# Mutating a nanobody against a helix-hairpin-helix protein

The target was the helix-hairpin-helix DNA-binding motif class 1 domain-containing protein from unclassified Ignavibacteria.

Target sequence, possibly a single domain: MLWFEYVPFSWYRTDYINGKIIKQSVNINTVSLKNFKQNFNWIVSDDKAIKILNLRKALGKIKDIDDLKQIKGLTNNEIEWIARFTHT

Starting nanobody, numbered sequentially rather than by an antibody scheme: DVQLVESGGGLVQPGGSLRLSCAASESVLSLYNMAWYRQGPGEQRELVAVITPNGLIPYADSVKGRFTISRDNAKNMVYLLMSNLRPEDTAVYYCNRARNGPWGQGTQVTVSS

The predicted pose of the binder on its target:
């Protein structure tokens, strides 16, 4: 059993371009529930991951990570961490 | 599952330092994300720092520059070195690989004059 089933190594890649670190990020509007849970289970629990993707479906797309503030029980700490590793 | 045990908490004055330890039951820490979380009085548990297998070490903004996460693969240990401690750092600190649990007992850090 591999612990990192919850965070695939590929989304952590950091590449140098002209001496600048380029971080990889996940598109919050296209990621599957399975991959969202695997990438972010250290940030949010499974039930919160489901709520985030349900919000995506209800809105059509998440236009701004601050849209996540609508989710009861989702903390500002969790939203800040998701924002660092995602894009819309 | 890998079992994780937190230790090293205590009472410290503002500006002081503590090193927390997280002992793992298996020698596979270099292959997994390991994270520190904390929960203050009346607060939800918040993610403080993570160390990833490929060397990414992000911190919460509230602790950046003051806390350092590290690991010692030979000893199966993850550490959180906390410097320049503030009263708002008072919390029970937990280590874990995922938010789904299970959670250990944690280790209490109290920063008070």
């Amino acid at each position: 059993m591999l612990w990192f089933e919850y965070v695939p190594f590929s989304w952590y890649r950091t590449d140098y371009i002209n001496g600048k670190i380029i971080k990889q990020s996940v598109n919050i509007n296209t990621v599957s529930l399975k991959n969202f849970k695997q990438n972010f289970n250290w940030i949010v629990s499974d039930d919160k991951a489901i709520k985030i993707l349900n919000l995506r479906k209800a809105l059509g797309k998440i236009k701004d990570i601050d849209d996540l503030k609508q989710i009861k029980g989702l903390t500002n700490n969790e939203i800040e961490w998701i924002a660092r590793f995602t894009h819309t | 599952d890998v079992q994780l045990v937190e230790s090293g908490g205590g009472l410290v004055q503002p500006g002081g330092s503590l090193r927390l330890s997280c002992a793992a039951s298996e020698s596979v820490l270099s292959l997994y994300n390991m994270a520190w979380y904390r929960q203050g009085p009346g607060e939800q548990r918040e993610l403080v720092a993570v160390i990833t297998p490929n060397g990414l070490i992000p911190y919460a903004d509230s602790v950046k520059g003051r806390f350092t996460i590290s690991r010692d693969n030979a000893k199966n240990m993850v550490y959180l070195l906390m410097s320049n401690l503030r009263p708002e750092d008072t919390a029970v600190y937990y280590c874990n690989r995922a938010r789904n649990g299970p959670w250990g007992q944690g280790t209490q850090v109290t920063v008070s004059s």

Every structure and binding outcome here came from computation, not from experiment.

## 1. Thr52 to Phe

The nanobody's Thr52, in the CDR2 loop, had no stable contact with the target. In the computational screen, changing it to Phe was predicted to strengthen binding greatly, and this mutant became the reference, the design to beat.

The new ring packed against the target's Trp11, Tyr12 and Trp42, probably covering an aromatic patch that the small, polar Thr could not reach. Elsewhere, nanobody Leu31 met target Tyr6, and nanobody Gln44 formed hydrogen bonds to target Lys48 and the Gly73 backbone.

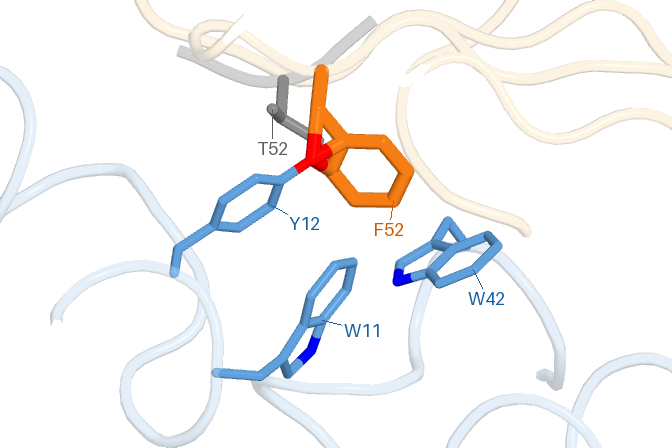
Thr52 to Phe, with the old side chain in gray, the new one in orange, and target Trp11, Tyr12 and Trp42 in blue. In every panel, a dashed line is a polar contact in that particular model; the text follows the consensus of the predictions, so the two can differ.

## 2. Phe52 to Leu

Leu replaced the ring that lay against target Trp11, Tyr12 and Trp42. The mutation seemed to diminish predicted affinity, so the reference kept Phe.

Leu still reached Tyr12 and Trp42 but lost Trp11, and the nanobody's Gln44 hydrogen bonds disappeared. Hydrophobicity alone was apparently not enough: a broad, flat ring may span these three aromatics better than a branched chain.

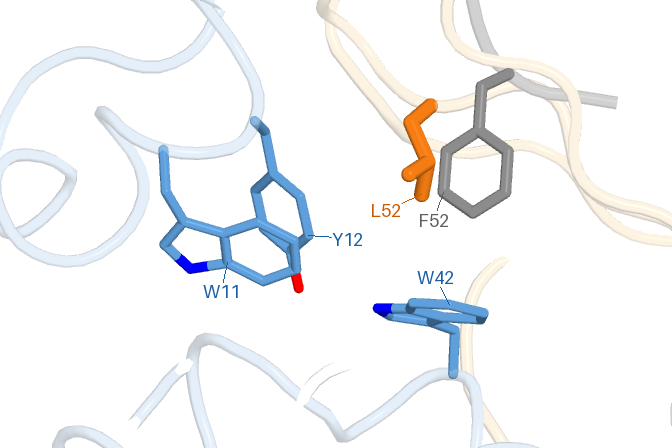
Phe52 to Leu beside target Trp11, Tyr12 and Trp42.

## 3. Ser30 to Tyr, Asn54 to Ala, Gly55 to Phe

Ser30 in CDR1 had no lasting contact. In CDR2, Asn54 rested against target Tyr12 and Ile21, while Gly55 only grazed Ile21. Modelled binding strength was lower for this mutant than for the reference.

None of the new residues settled against the target. Ala gave up the Asn contacts and the two added rings found no partners, though the cost could not be assigned to any one mutation.

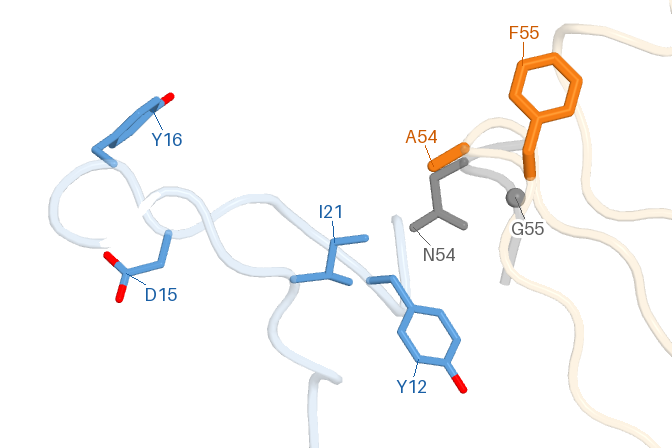
Asn54 to Ala and Gly55 to Phe, with target Tyr12, Asp15, Tyr16 and Ile21.

## 4. Val50 to Leu, Pro53 to Trp, Arg97 to Lys

In CDR2, Val50 touched target Trp42 and Trp81, and Pro53 touched target Val7. Arg97 in CDR3 brushed target Asn41 and Trp42. Evaluated together, the three mutations hurt predicted binding.

Leu50 kept only Trp42, while Trp53 and Lys97 made no consistent contact. The larger side chains at 50 and 53 thus touched less of the target, which suggested a poorer fit without isolating the cause.

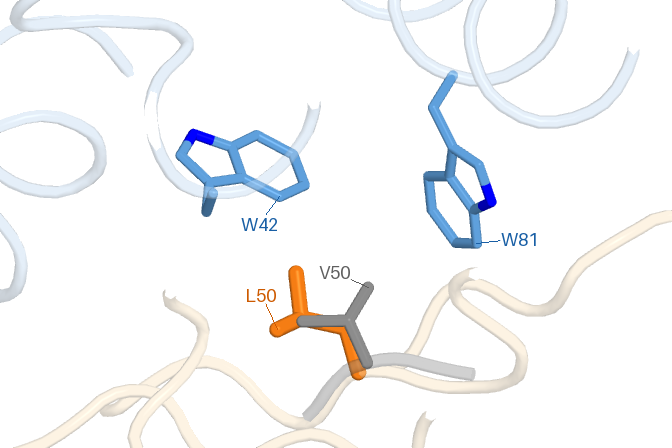
Val50 to Leu beside target Trp42 and Trp81.

## 5. Leu31 to Asn, Phe52 to Gln, Tyr59 to Ser

Leu31 in CDR1 leaned on target Tyr6, Phe52 covered the aromatic patch, and Tyr59 in CDR2 made a backbone hydrogen bond to target Arg84. When these mutations entered the reference, computed binding declined.

The nanobody shifted, and its Asn31 only skimmed target Trp3. Gln52 touched target Tyr12 and hydrogen-bonded to its backbone, but lost both tryptophans. Ser59 kept the Arg84 bond, which needed no particular side chain. Lost nonpolar packing was a plausible reason for the combined result.

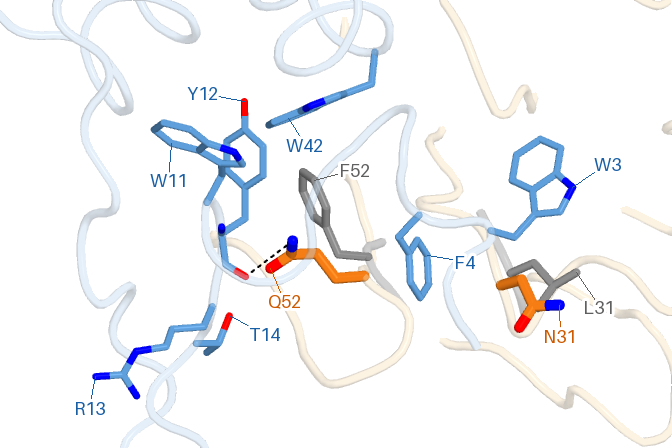
Phe52 to Gln and Leu31 to Asn, with target residues including Trp3, Trp11, Tyr12 and Trp42.

## 6. Leu31 to Pro, Pro53 to Lys, Pro58 to Leu

Leu31 and Pro53 contacted target Tyr6 and Val7 respectively, and Pro58 in CDR2 sat against Trp81 and Phe85 on a target helix. In this mutant, predicted binding was sharply diminished.

Pro31 and Lys53 held no stable contacts, and Leu58 touched target Trp42 and Phe85 but no longer Trp81. The pose moved, and the nanobody framework lost the Gln44 hydrogen bonds and the bond from Leu47's backbone to target Trp81. Because proline restricts the backbone, adding one and removing two may have reshaped the binding surface.

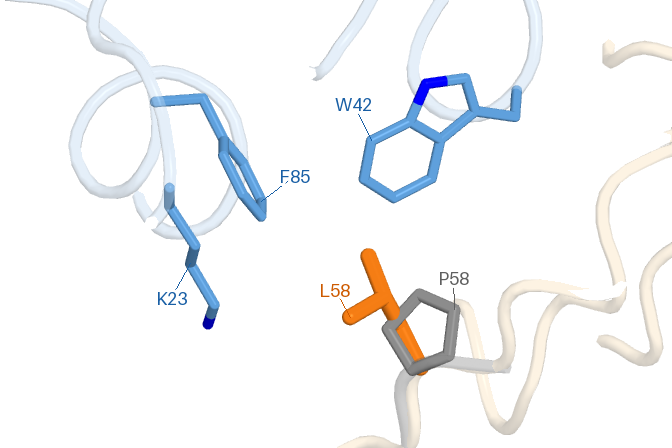
Pro58 to Leu, with the old binder laid onto the new pose, near target Lys23, Trp42 and Phe85.

## 7. Ala98 to Gly

Ala98 in CDR3 packed against target Asn41. In the screen, trimming it to Gly was predicted to leave binding essentially unchanged, and the reference kept Ala.

Gly made only glancing contact with target Asn41 and Trp42, so the methyl group probably contributed little.

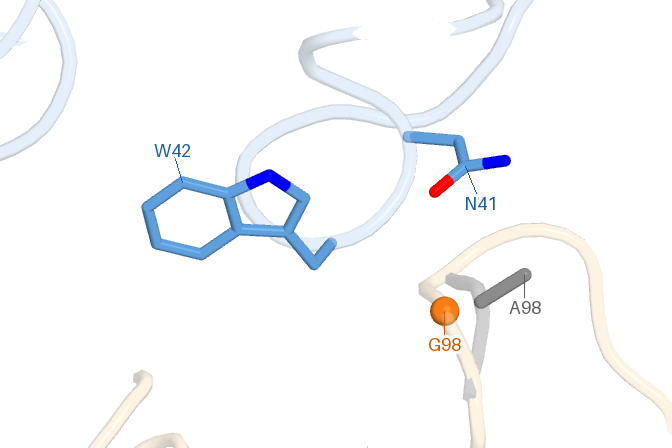
Ala98 to Gly beside target Asn41 and Trp42.

## 8. Asn54 to Tyr

This mutation put a ring in place of Asn54, which touched target Tyr12 and Ile21. It seemed to leave predicted affinity intact and was not carried forward.

Tyr54 lay against target Pro8 instead, and nanobody Ala60 picked up target Trp81. The new contacts may have roughly offset those lost.

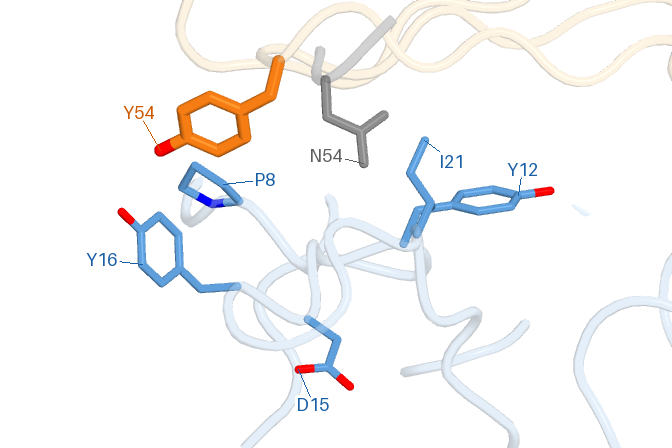
Asn54 to Tyr, with target residues including Pro8, Tyr12 and Ile21.

## 9. Leu31 to Trp, Phe52 to Ile, Arg99 to Phe

Leu31 touched target Tyr6, and Phe52 the aromatic patch. Arg99 in CDR3 lay along target Ile43 and Val44, hydrogen-bonded to the Ile43 backbone, and paired backbone to backbone with target Asn41. Computed binding strength fell below that of the reference.

Trp31 hardly reached Tyr6, and Ile52 left its three aromatic partners for target Phe85. Phe99 lost the Ile43 hydrogen bond but kept the Asn41 pairing and spread along the target from Trp42 to Ser45. Given mutant 2, removing Phe52 was a likely contributor.

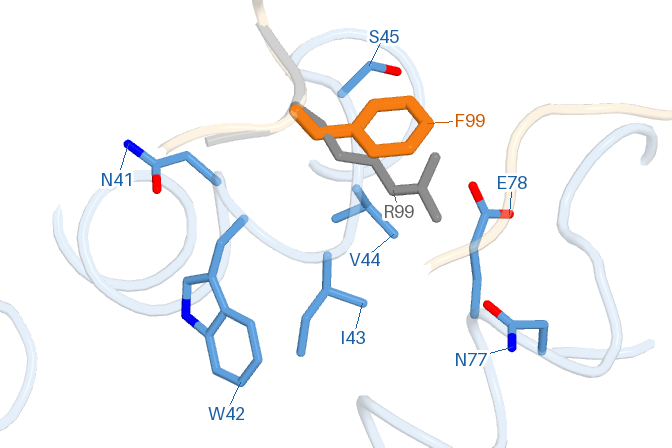
Arg99 to Phe, with target Asn41 through Ser45, Asn77 and Glu78.

## 10. Ser30 to Pro, Phe52 to Tyr, Arg97 to Tyr

Of these three nanobody residues, only Phe52 was firmly engaged; Ser30 had no regular partner, and Arg97 just brushed target Asn41 and Trp42. On evaluation, the combination hurt modelled binding.

Tyr52 retained only target Tyr12, Tyr97 grazed target Glu5, and Pro30 remained unengaged. The pose shifted, and nanobody Arg99 lost its backbone bond to target Asn41. The added hydroxyl at 52 may have suited the patch poorly, but either companion mutation could also have caused the shift.

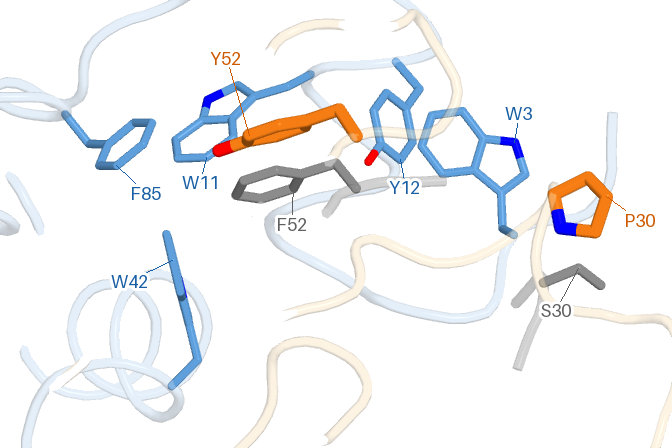
Phe52 to Tyr and Ser30 to Pro, with target Trp3, Trp11, Tyr12, Trp42 and Phe85.

## 11. Tyr59 to Lys

Tyr59 held target Arg84 through a backbone hydrogen bond. When Lys was introduced, predicted binding held steady, and the reference stayed as it was.

Lys59 only lightly touched target Trp81 and Arg84, while nanobody Leu56 and Pro58 gained contact with target Tyr12. A close approach between two negative charges, nanobody Asp61 and target Glu80, also disappeared. These changes perhaps balanced the lost bond.

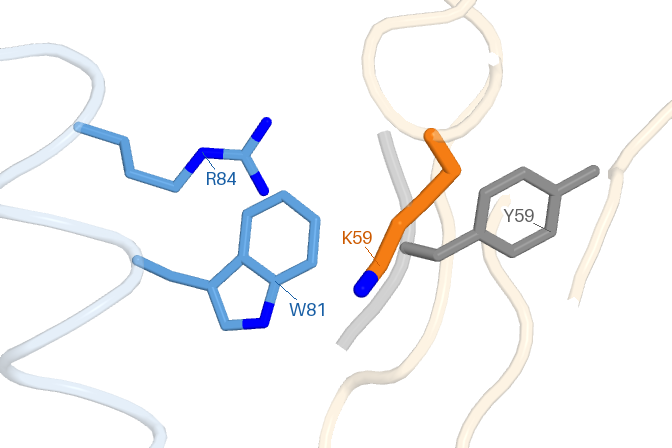
Tyr59 to Lys beside target Trp81 and Arg84.

## 12. Tyr32 to Glu, Asn54 to Gln, Arg99 to Val

Tyr32 in CDR1 skimmed target Tyr6, Asn54 touched target Tyr12 and Ile21, and Arg99 engaged target Asn41, Ile43 and Val44. In this mutant, predicted binding was enhanced, and all three mutations passed into the new reference.

Val99 kept the backbone bond to Asn41 and packed along the target from Trp42 to Ser45, with nanobody Asn100 also reaching Ser45. Gln54 and Leu56 touched target Tyr12, Glu32 had no stable partner, and the nanobody's Gln44 hydrogen bonds were lost.

A nonpolar residue at 99 plausibly suited this largely hydrophobic stretch. However, Phe had made the same contacts in mutant 9, which also lacked Phe52, and Val was never tested alone, so the gain belonged to the trio.

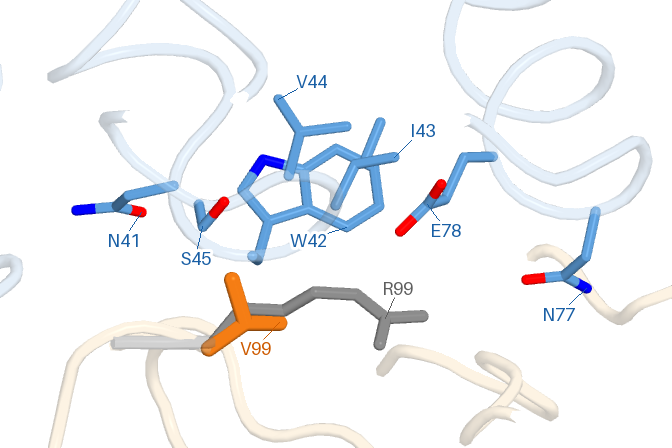
Arg99 to Val, with target Asn41 through Ser45, Asn77 and Glu78.

## 13. Phe52 to Thr

In the new reference, Phe52 touched target Phe85 as well as Trp11, Tyr12 and Trp42. Restoring the original Thr was predicted to weaken binding, so Phe stayed.

Thr held none of those contacts. This single reversal supported the idea that the ring's packing still mattered in the changed background.

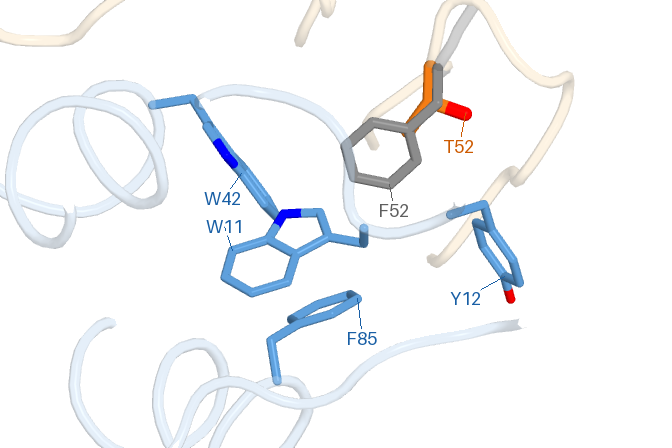
Phe52 to Thr beside target Trp11, Tyr12, Trp42 and Phe85.

## 14. Glu32 to Tyr, Arg97 to Phe, Gly101 to Ile

Glu32 and CDR3's Gly101 had no persistent contacts, and Arg97 only grazed target Asn41 and Trp42. The three mutations seemed to leave computed affinity about where it was, and none was kept.

All three new side chains packed against target Tyr6. Tyr32 and Phe97 also reached target Trp3, with Tyr32 hydrogen-bonding to its backbone and touching target Val7. Meanwhile, nanobody Asn100 lost target Ser45 and its bond to the Asp46 backbone. Those losses may have cancelled the gains, or the target's N-terminal segment may simply have offered little.

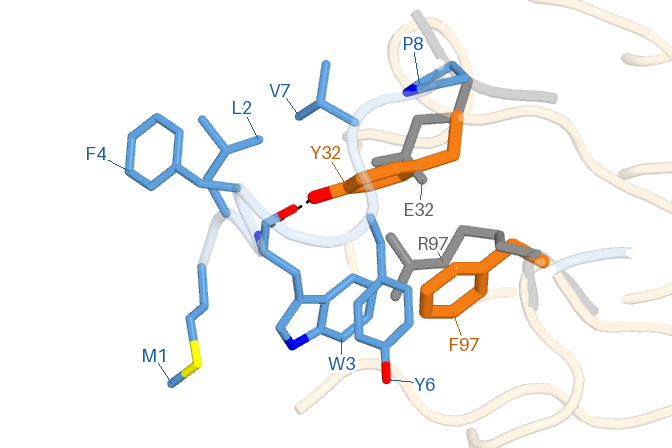
Glu32 to Tyr and Arg97 to Phe, with target residues including Trp3, Tyr6 and Val7.

## 15. Ala98 to Gly

Ala98, now next to Val99, still rested on target Asn41. Predicted binding strength for the Gly mutant was about level with the reference, which retained Ala.

As before, Gly merely brushed target Asn41 and Trp42. The methyl group appeared dispensable in both backgrounds.

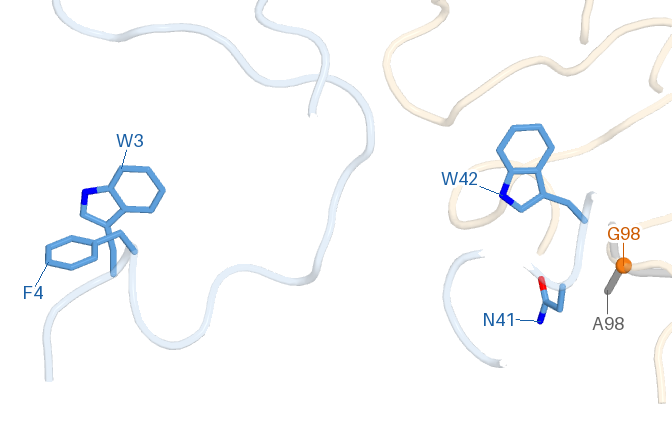
Ala98 to Gly, with target Trp3, Phe4, Asn41 and Trp42.

## 16. Leu56 to Glu

Leu56 in CDR2 lay against Tyr12 and Ile21 on the target's strands. When evaluated, the change to Glu helped predicted binding, and the mutant became the reference.

Glu56 kept Tyr12 and let go of Ile21, while nearby nanobody Gln54 gained a hydrogen bond to target Thr14. Glu may have let the loop settle so that this bond could form. It made no salt bridge, so the contacts did not explain any role for its charge.

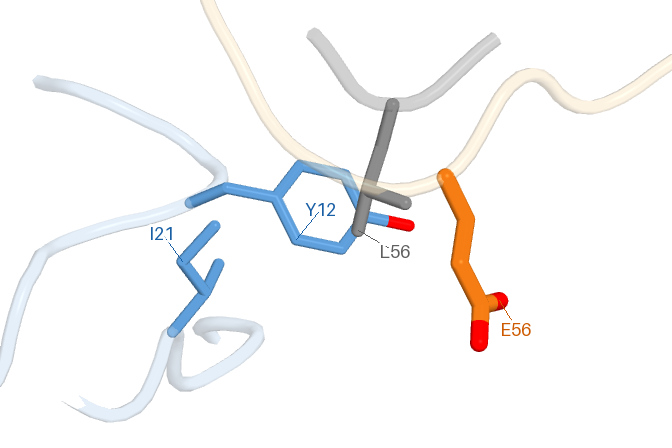
Leu56 to Glu beside target Tyr12 and Ile21.

## The final design and what the target wanted

Mutant 16 was the best design overall, with a confidently modelled interface and far better predicted binding than the start. It carried Tyr32 to Glu, Thr52 to Phe, Asn54 to Gln, Leu56 to Glu and Arg99 to Val.

Final sequence: DVQLVESGGGLVQPGGSLRLSCAASESVLSLENMAWYRQGPGEQRELVAVIFPQGEIPYADSVKGRFTISRDNAKNMVYLLMSNLRPEDTAVYYCNRAVNGPWGQGTQVTVSS

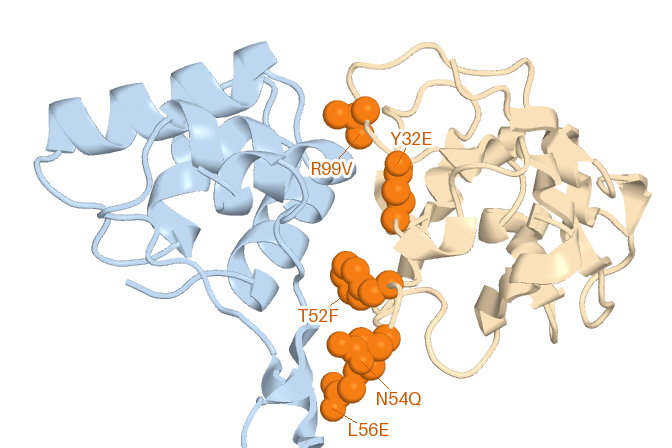
The final complex, with the target in pale blue, the nanobody in pale orange, and side chains that differ from the start as orange spheres.

Above all, the predictions favored Phe at nanobody position 52, against target Trp11, Tyr12, Trp42 and Phe85. Beside it they favored polar side chains long enough to pack on target Tyr12: Glu56 and, less certainly, Gln54. In CDR3, the preferred arrangement was a nonpolar Val99 with its backbone bonded to target Asn41, followed by Asn100 hydrogen-bonded to target Asp46. Position 98 tolerated Gly, and 59 tolerated Lys.

Several original nanobody residues also carried the modelled interface. Nonpolar Leu47 and Val50 packed against target Trp42 and Trp81, and Pro58 against Trp81. Tyr37 hydrogen-bonded to the Trp42 backbone, and Asp61 formed a salt bridge with target Arg84.

The predictions disfavored replacing Phe52 and, on the evidence of combined mutants only, disturbing Pro53 and Pro58. Extra bulk aimed at the target's N-terminal segment brought no net gain. What they favored was close coverage of the target's aromatic patch, with hydrogen bonds around its edge.